# A minibinder on the arginine-rich face of a nucleotidyl transferase domain

The surface we are looking at is crowded with arginines. It takes in a helical stretch, a neighbouring loop and the N-terminal tail of our target, a bacterial polymerase nucleotidyl transferase domain-containing protein. Against it lies a three-helix binder of 63 residues.

Here is the target: MRRRTRDYGPRPSTAAPRPVLLAAARDFVRAAAQIEGVRRIALIGSLVTDKPAPKDIDLLVTIDAAMDLDDLARTGRQMQGKANRVNLGGEVFLAGDDGVYLGRICHYRECHTRMLCRAQHCGARNHLNDDLHDVTLSPQLIAEPPLELWPKLIRRTELPADVEAILIAELPR

And here is the starting binder: QEFTEEEKEMLKEFKEMSDDELEFEKHQAEKEAKYYKKEGEKQYKYYKLYLFMIYYYIYFIKQ

The predicted pose of the binder on its target:
């Protein structure tokens, strides 16, 4: 393993990961919606589609650019733990109010101390992995039509039945 | 069997974690131990100890 960010272990051969990931995303939205500075939460990536074997939970969270990220990082660690039970994970991508990509949340508890954080790009701000310098991100990753979940549900495409039943039905209102 | 100060500090941290946070930290420590197994003694020893302690906490303390 070259990096420890999104490189997860072997897939379970018998597990059905979609329900676990959708429930974890739901729980993330419920918790994150309570955090001051969180403005919008959207689901992106393969989980939004009917792809039978998604790899990760991918969330796009719009924030006040200066907000403290500690509580969001903790919420992200809890989502990661849920996904890790099926040997998968999740990413929380961050954007400012103007839609500009800020980076990914760094879930490591030690991110408050630069000596112990293994994310490599968090030195300027706790829990903000500003990876733009080392990674070319597709504009489509953050400009793709997201499934907006909170504060307002906006469907951009017809959604799989499990997304509707597990995630959408349980969103905070 | 008396835990060292380092081990006691680990247990204090685990007590503050939810079940999902414990799973995350366990999962990460497993990945770190695999990564450092061939790299060197110090980091590998640390993560092996961390794994022992988090397994001990989960299995014998938290239930």
């Amino acid at each position: 393993m070259r990096r420890r960010t999104r490189d997860y272990g072997p897939r379970p051969s018998t597990a059905a990961p979609r329900p676990v990931l959708l429930a974890a995303a739901r729980d993330f939205v419920r918790a994150a919606a309570q955090i001051e500075g969180v403005r919008r939460i959207a689901l992106i990536g393969s989980l939004v589609t009917d792809k039978p074997a998604p790899k990760d939970i991918d969330l796009l969270v719009t924030i006040d650019a200066a907000m403290d990220l500690d509580d969001l990082a903790r919420t992200g660690r809890q989502m990661q733990g849920k996904a890790n039970r099926v040997n998968l994970g999740g990413e929380v991508f961050l954007a400012g109010d103007d839609g500009v990509y800020l980076g990914r949340i760094c879930h490591y508890r030690e991110c408050h101390t630069r000596m112990l954080c293994r994310a490599q790009h968090c030195g300027a701000r706790n829990h903000l992995n500003d990876d733009l310098h080392d990674v070319t991100l597709s504009p489509q990753l953050i400009a793709e039509p997201p499934l907006e979940l909170w504060p307002k549900l906006i469907r951009r495409t017809e959604l799989p039945a499990d997304v509707e039943a597990i995630l959408i039905a349980e969103l905070p209102r | 069997q008396e835990f060292t100060e380092e081990e006691k500090e680990m247990l204090k941290e685990f007590k503050e974690m939810s079940d999902d946070e414990l799973e995350f930290e366990k999962h990460q420590a497993e990945k770190e131990a695999k990564y450092y197994k061939k790299e060197g003694e110090k980091q590998y020893k640390y993560y092996k100890l961390y794994l022992f302690m988090i397994y001990y906490y989960i299995y014998f303390i938290k239930q």

Every structure and outcome you will see is computed, and none has been measured. In each round, a script makes swaps in the best binder so far, which we call the reference. Swapped residues always belong to the binder, and the partners they touch belong to the target.

## Helix 2 and the target's helical stretch

We begin with E21→Y. This glutamate lies against the target's R74 and Q78 and forms salt bridges with R74 and R77. Predicted binding is greatly diminished. The variant has no reliable pose, so we cannot read its contacts, but a bulky, neutral ring is probably a poor substitute for a carboxylate between arginines. We keep the starting design.

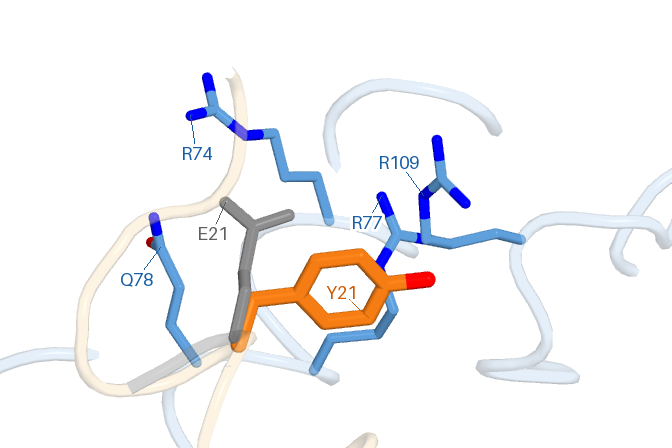
E21→Y laid onto the earlier design's pose near target R74, R77 and Q78, with the old side chain gray, the new one orange and target residues blue. Here and below, any dashes link polar atoms that lie close in one sampled model; the discussion ignores those that don't recur across predictions.

Round 2 moves next door, to D20→E. The aspartate rests on the target's Q78 and K82 and pairs its charge with K82 and R85. The swap sharply destabilizes the modelled complex, and we leave it behind. Again, no trustworthy pose emerges. The charge is the same and the side chain just one methylene longer, which suggests that the exact placement of the acid matters here.

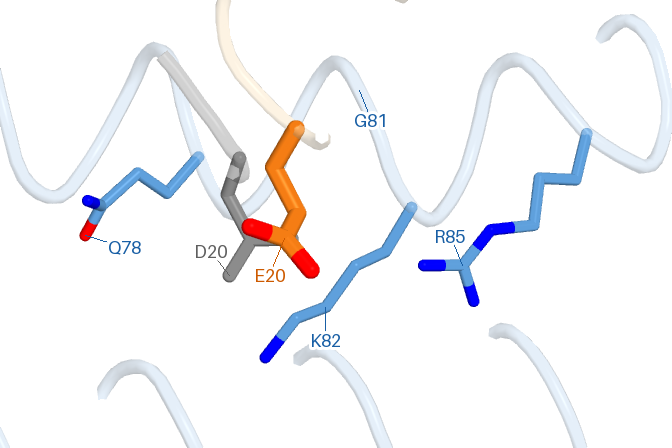
D20→E beside target Q78, K82 and R85.

## The flanks of helix 2, and helix 3

Round 3 combines S18→D/Y56→E. S18, in the loop before helix 2, hydrogen bonds to the target's Q78, while Y56, on helix 3, has no stable partner. In silico, affinity improves, and this variant becomes the reference.

The binder settles into a shifted pose. D18 keeps the hydrogen bond and also nestles against Q78, and E56 forms a salt bridge with the target's R6. Elsewhere, binder E32 and Y35 pick up target Y108 and R118 respectively, although binder E13 now sits near the like charge of target E110. Extra acids plausibly suit so basic a surface, but we cannot divide the credit between them.

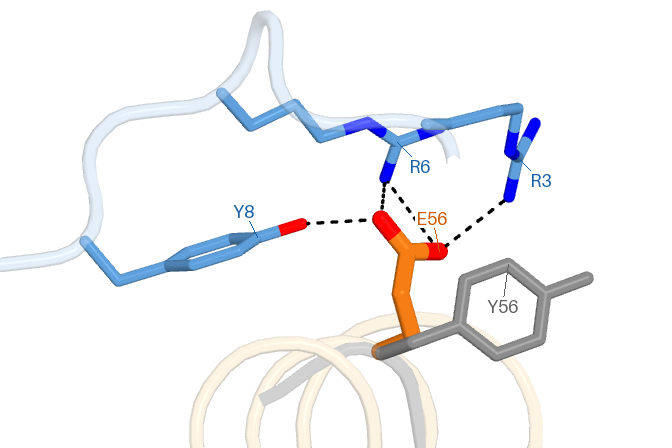
Y56→E near target R3, R6 and Y8, with the old binder laid onto the new pose.

In round 4 we examine E25→Q/Q43→L. E25 only grazes the target's R77 and R109, and Q43 grazes M115. Predicted binding is diminished, so the reference stands. Q25 remains just as marginal, and L43 has no lasting contact. Binder E21 gains a salt bridge to target R109 but stops lying against R74 and Q78. That disturbance, or the loss of an acid, could be the cost.

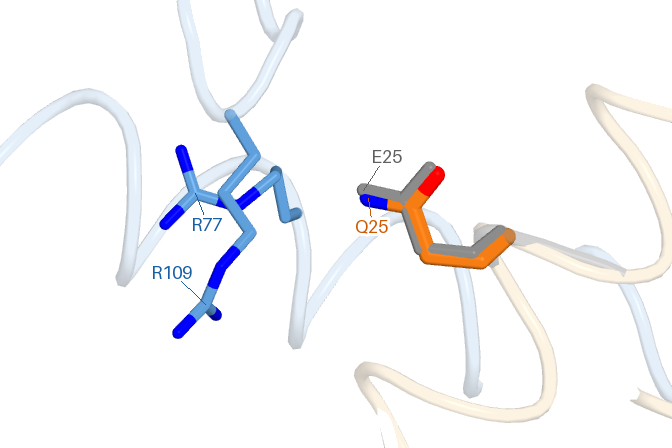
E25→Q with target R77 and R109.

Round 5 brings K48→S/Y55→I. K48 brushes the target's R4, and Y55 leans on Y8. The modelled complex is about as stable as before, and neither swap is kept. S48 has no regular partner, and I55 still meets Y8, so an aliphatic side chain seems able to do the ring's job. Binder K26 also comes near target R11, a like charge.

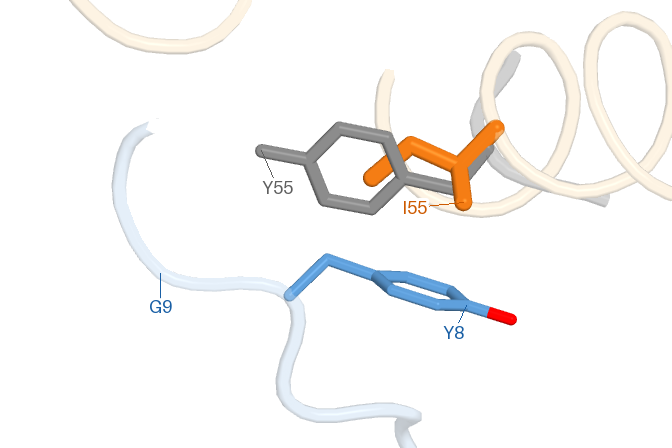
Y55→I next to target Y8 and G9.

## The middle of helix 2

Round 6 is F24→Y, at a ring that sits against the target's R77, Q80 and H107. Computed affinity is on par with the reference, which we retain. Tyrosine keeps those same partners, and binder E13 gains a salt bridge to target R109. The added hydroxyl appears to fit without contributing much.

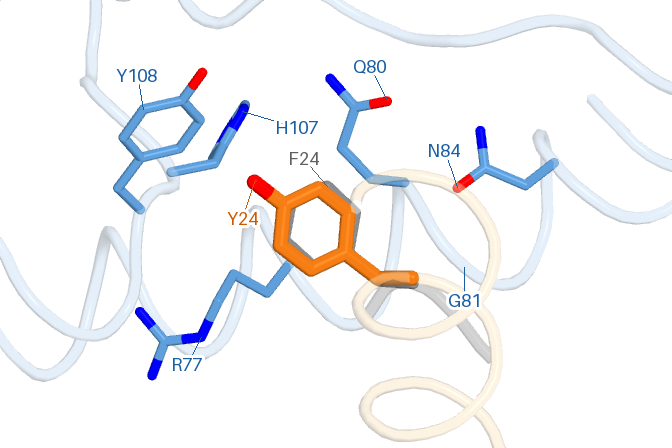
F24→Y among target R77, Q80 and H107.

Round 7 tests H27→Y/E56→Y. H27 touches the target's N84, and E56 has its salt bridge to R6. Predicted binding is essentially unaffected, and the reference stays. In a shifted pose, Y27 spreads across target P10, N84 and N87, Y56 finds no firm partner, and binder E13 moves away from target E110. Perhaps gains and losses cancel, or perhaps E56 matters less than its salt bridge suggests.

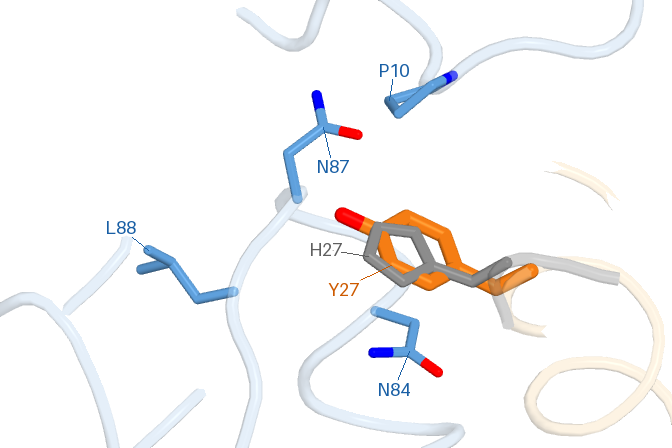
H27→Y with target P10, N84 and N87.

## Helix 3 and the target's loops

Round 8 is Q43→E, where the glutamine makes only glancing contact with the target's M115. The swap stabilizes the modelled complex, and we carry it forward in a new reference. Yet E43 has no persistent partner, and binder F52 loses touch with target R4. The contacts do not explain this gain. Long-range attraction to a positive surface is one possibility.

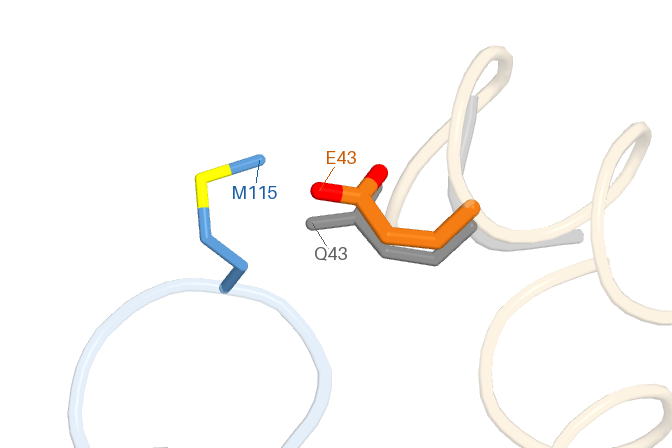
Q43→E near target M115.

Round 9 introduces Y47→W/E56→W. Y47 hydrogen bonds to the backbone of the target's L116. In the current reference, E56 lies along R6, pairs with its charge and hydrogen bonds to Y8. In silico, affinity declines, and we drop both swaps.

W47 now just skims L116, W56 holds on to nothing, and binder F60 comes off target R6 and Y8. Tryptophan has neither the hydroxyl nor the carboxylate, so the lost polar contacts are a likely cause, though either position could be responsible.

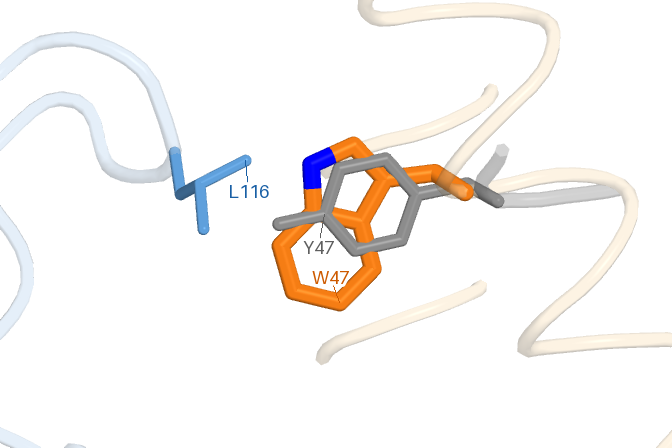
Y47→W beside target L116.

## Contacts with the target's helix and tail

In round 10 we look at E23→V. The glutamate rests against the target's G81 and R85. Predicted binding is little affected, so we stay with the reference. Valine covers the same residues, although the backbone hydrogen bond between binder D19 and target R85 goes. This position seems to supply contact surface more than charge.

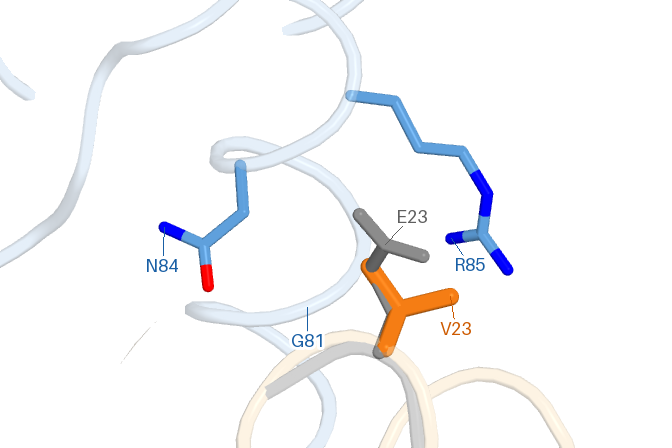
E23→V against target G81 and R85.

Round 11 pairs H27→N/Y59→M. H27 meets the target's N84, and Y59 meets Y8. The modelled complex is left roughly unchanged, and the swaps are not adopted. N27 still reaches N84, but M59 lets go of Y8. Binder Q28 and F60 lose target Y108 and Y8 respectively, while binder Q1 finds target R2. The lost contacts appear to be dispensable.

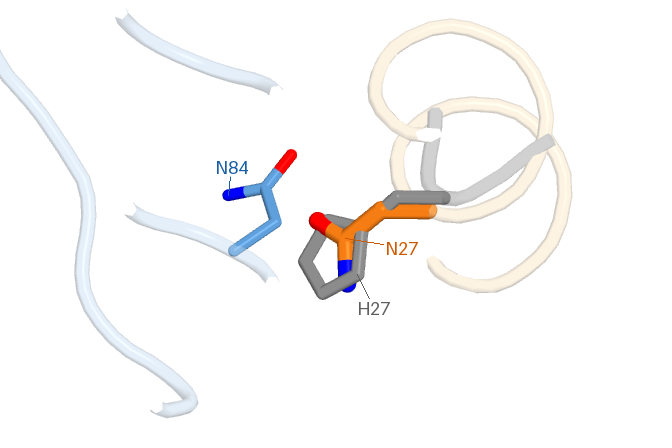
H27→N beside target N84.

Round 12 is F60→D, replacing a ring that covers the target's R6 and Y8. Computed affinity stays level, and the reference holds. D60 forms a salt bridge with R6 as binder E56 loses its own, and binder F52 regains target R4. The new acid seems simply to take over an arginine that already had a partner.

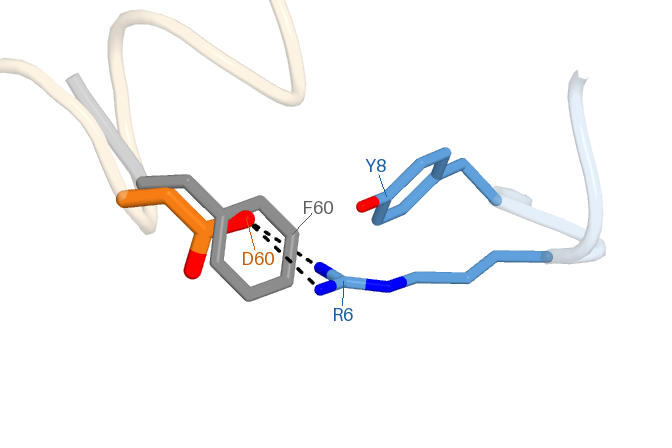
F60→D with target R6 and Y8.

## Around the start of helix 2

For round 13 we examine E21→D, shortening the glutamate that bridges the target's R74 and R77 and lies against R74 and Q78. Predicted binding is strongly diminished, and the swap is discarded. D21 keeps only the salt bridge to R74, while binder E30 picks up target P10. Since the charge is intact, the likely problem is reach: aspartate looks too short to serve both arginines.

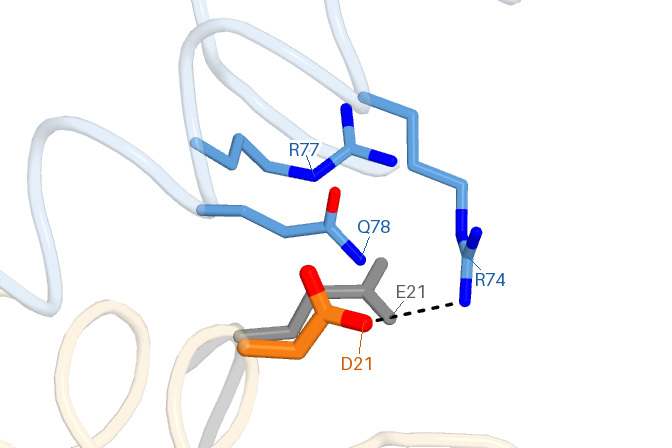
E21→D facing target R74, R77 and Q78.

Round 14 takes us to helix 1 with E16→M, where the glutamate has a salt bridge to the target's R109. The modelled complex is about equally stable, and we keep the reference. M16 makes no lasting contact. Binder E13 also pairs with R109 in the reference, which may make this bridge redundant.

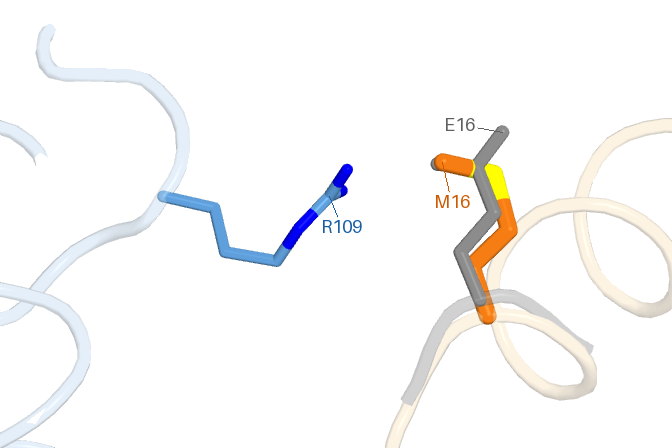
E16→M near target R109.

Round 15 is E21→A/E23→D. E21 engages the target's R74, R77 and Q78, and E23 lies on G81 and R85. In silico, affinity falls far below the reference, which stands. There is no dependable pose to inspect. Given the other swaps at 21, removing that glutamate is the obvious suspect, but D23 is never tested alone.

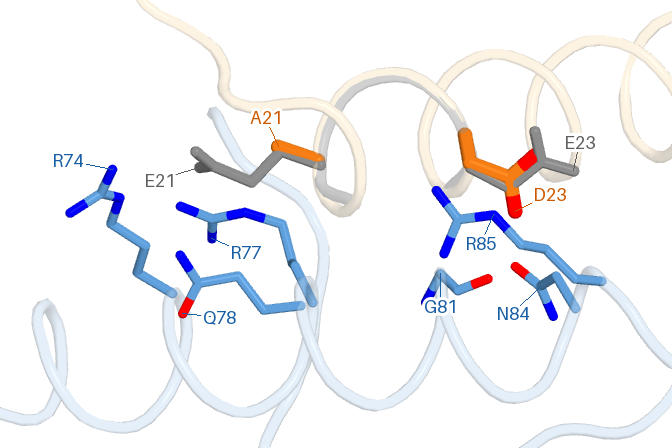
E21→A/E23→D laid onto the earlier design's pose, near target R74, R77, G81 and R85.

In round 16 we consider F24→E/Y47→L. F24 sits against the target's R77, Q80 and H107, and Y47 bonds to the L116 backbone. Predicted binding is diminished, and neither swap goes forward.

E24 keeps R77 and Q80 and hydrogen bonds to target N84, but loses H107. L47 has no steady partner. Binder Q28 moves its hydrogen bond from target Y108 to the H107 backbone, and binder E32 leans on Y108 while giving up its salt bridge to target R118. Losing the ring at 24, the hydroxyl at 47, or both could account for the drop.

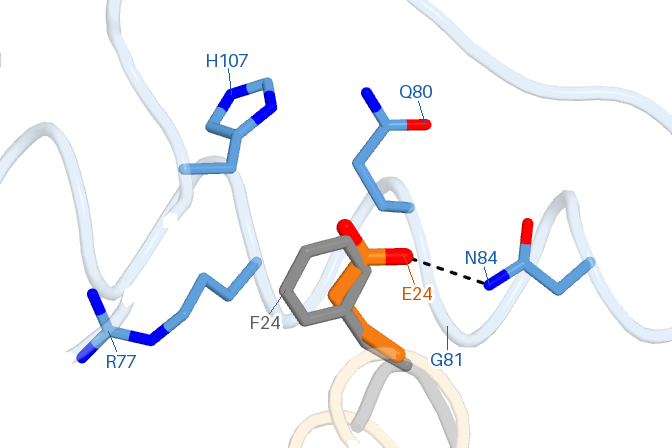
F24→E among target R77, Q80, N84 and H107.

## The chain ends and helix 2

Round 17 is Q1→I, at the binder's tip, which touches the target's M1. The swap leaves the modelled complex much as it was, and is not kept. I1 rests on target R2 instead. Chain ends are often mobile, so this contact probably counts for little.

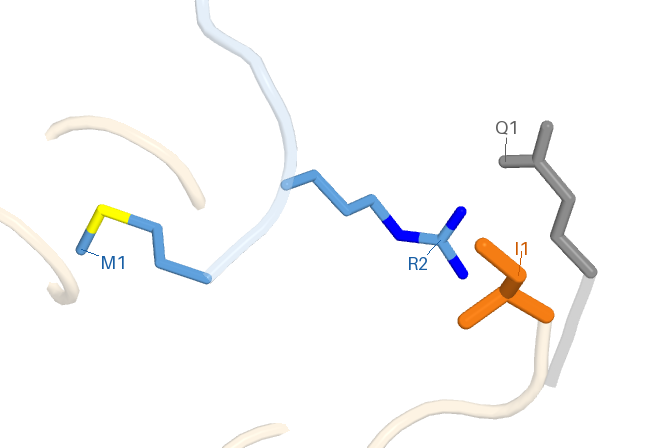
Q1→I by target M1 and R2.

Round 18 joins E25→A/Y59→W. E25 brushes the target's R77 and R109, and Y59 leans on Y8. Computed affinity is comparable to the reference, which remains in place. A25 has no stable contact. W59 stays on Y8, though binder E56 and F60 lose their contacts with it, and binder Q28 no longer packs against target Y108. The acid at 25 seems optional, which makes its loss a less convincing explanation for round 4.

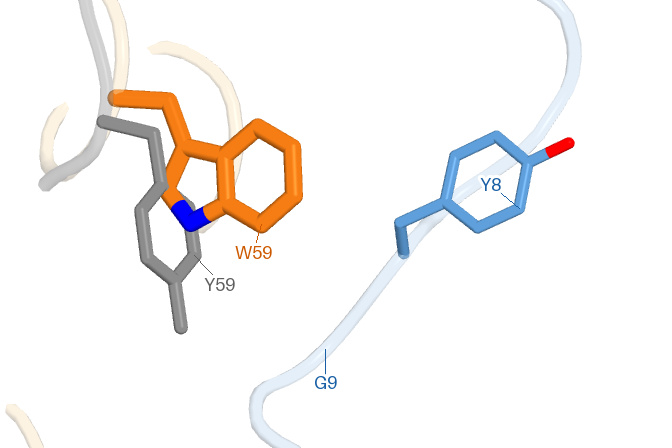
Y59→W next to target Y8 and G9.

In round 19 we examine D20→F, at the aspartate that lies by the target's Q78 and bridges K82 and R85. Predicted binding is diminished, and we keep the reference. F20 lies against Q78, K82 and R85 but cannot form salt bridges, which is the likely cost.

The pose shifts too. Binder F24 gains target Y108, and binder E25 pairs with target R118. Meanwhile, binder E32 loses its bonds to both, and the backbone hydrogen bond between binder D19 and target R85 disappears.

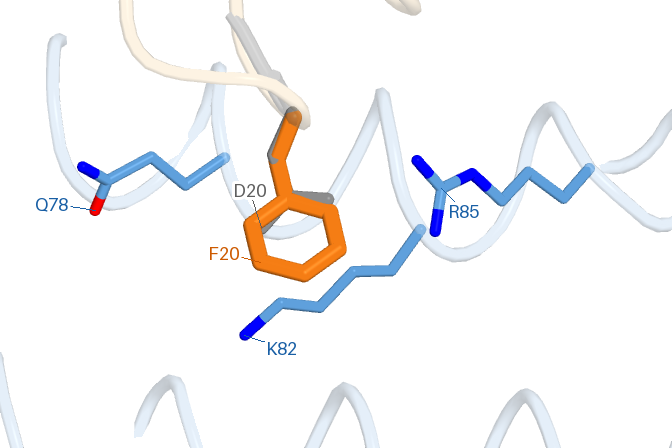
D20→F with target Q78, K82 and R85.

## What this target wants

The best design is the one from round 8, carrying S18→D/Q43→E/Y56→E. Its interface is modelled with confidence, and it is predicted to bind far better than the start.

Here is its sequence: QEFTEEEKEMLKEFKEMDDDELEFEKHQAEKEAKYYKKEGEKEYKYYKLYLFMIYEYIYFIKQ

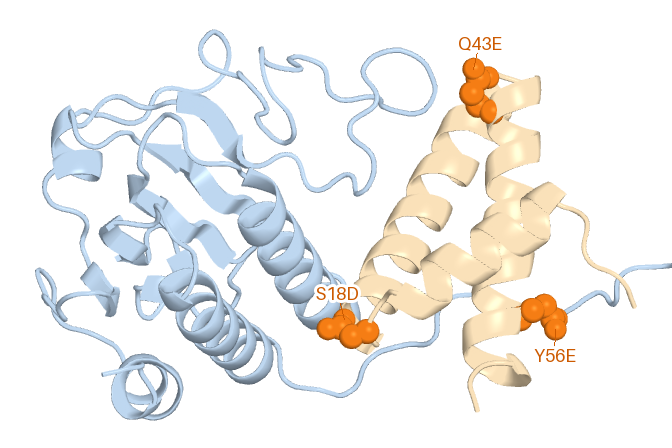
The whole final complex, with the target pale blue, the binder pale orange and side chains that differ from the start as orange spheres.

Above all, the predictions favor precisely placed acids at the start of helix 2: aspartate at binder position 20 for target K82 and R85, and glutamate at 21 for target R74 and R77. Avoid replacing either, even with the other acid.

They also favor an aromatic ring at binder position 24, against target R77, Q80 and H107, and tyrosine at 47, bonded to the target's L116 backbone. That evidence is softer, because the unfavorable swaps there came in pairs.

Added acids at 18, 43 and 56 suit this basic surface in the models, though only E43 is shown to help by itself. Binder positions 1, 16, 23, 27, 48, 55, 59 and 60 tolerate the swaps tried. So keep the acids at 20 and 21 exactly as they are, and avoid trading the ring at 24 or the polar contacts at 47 and 56 merely for more charge or bulk.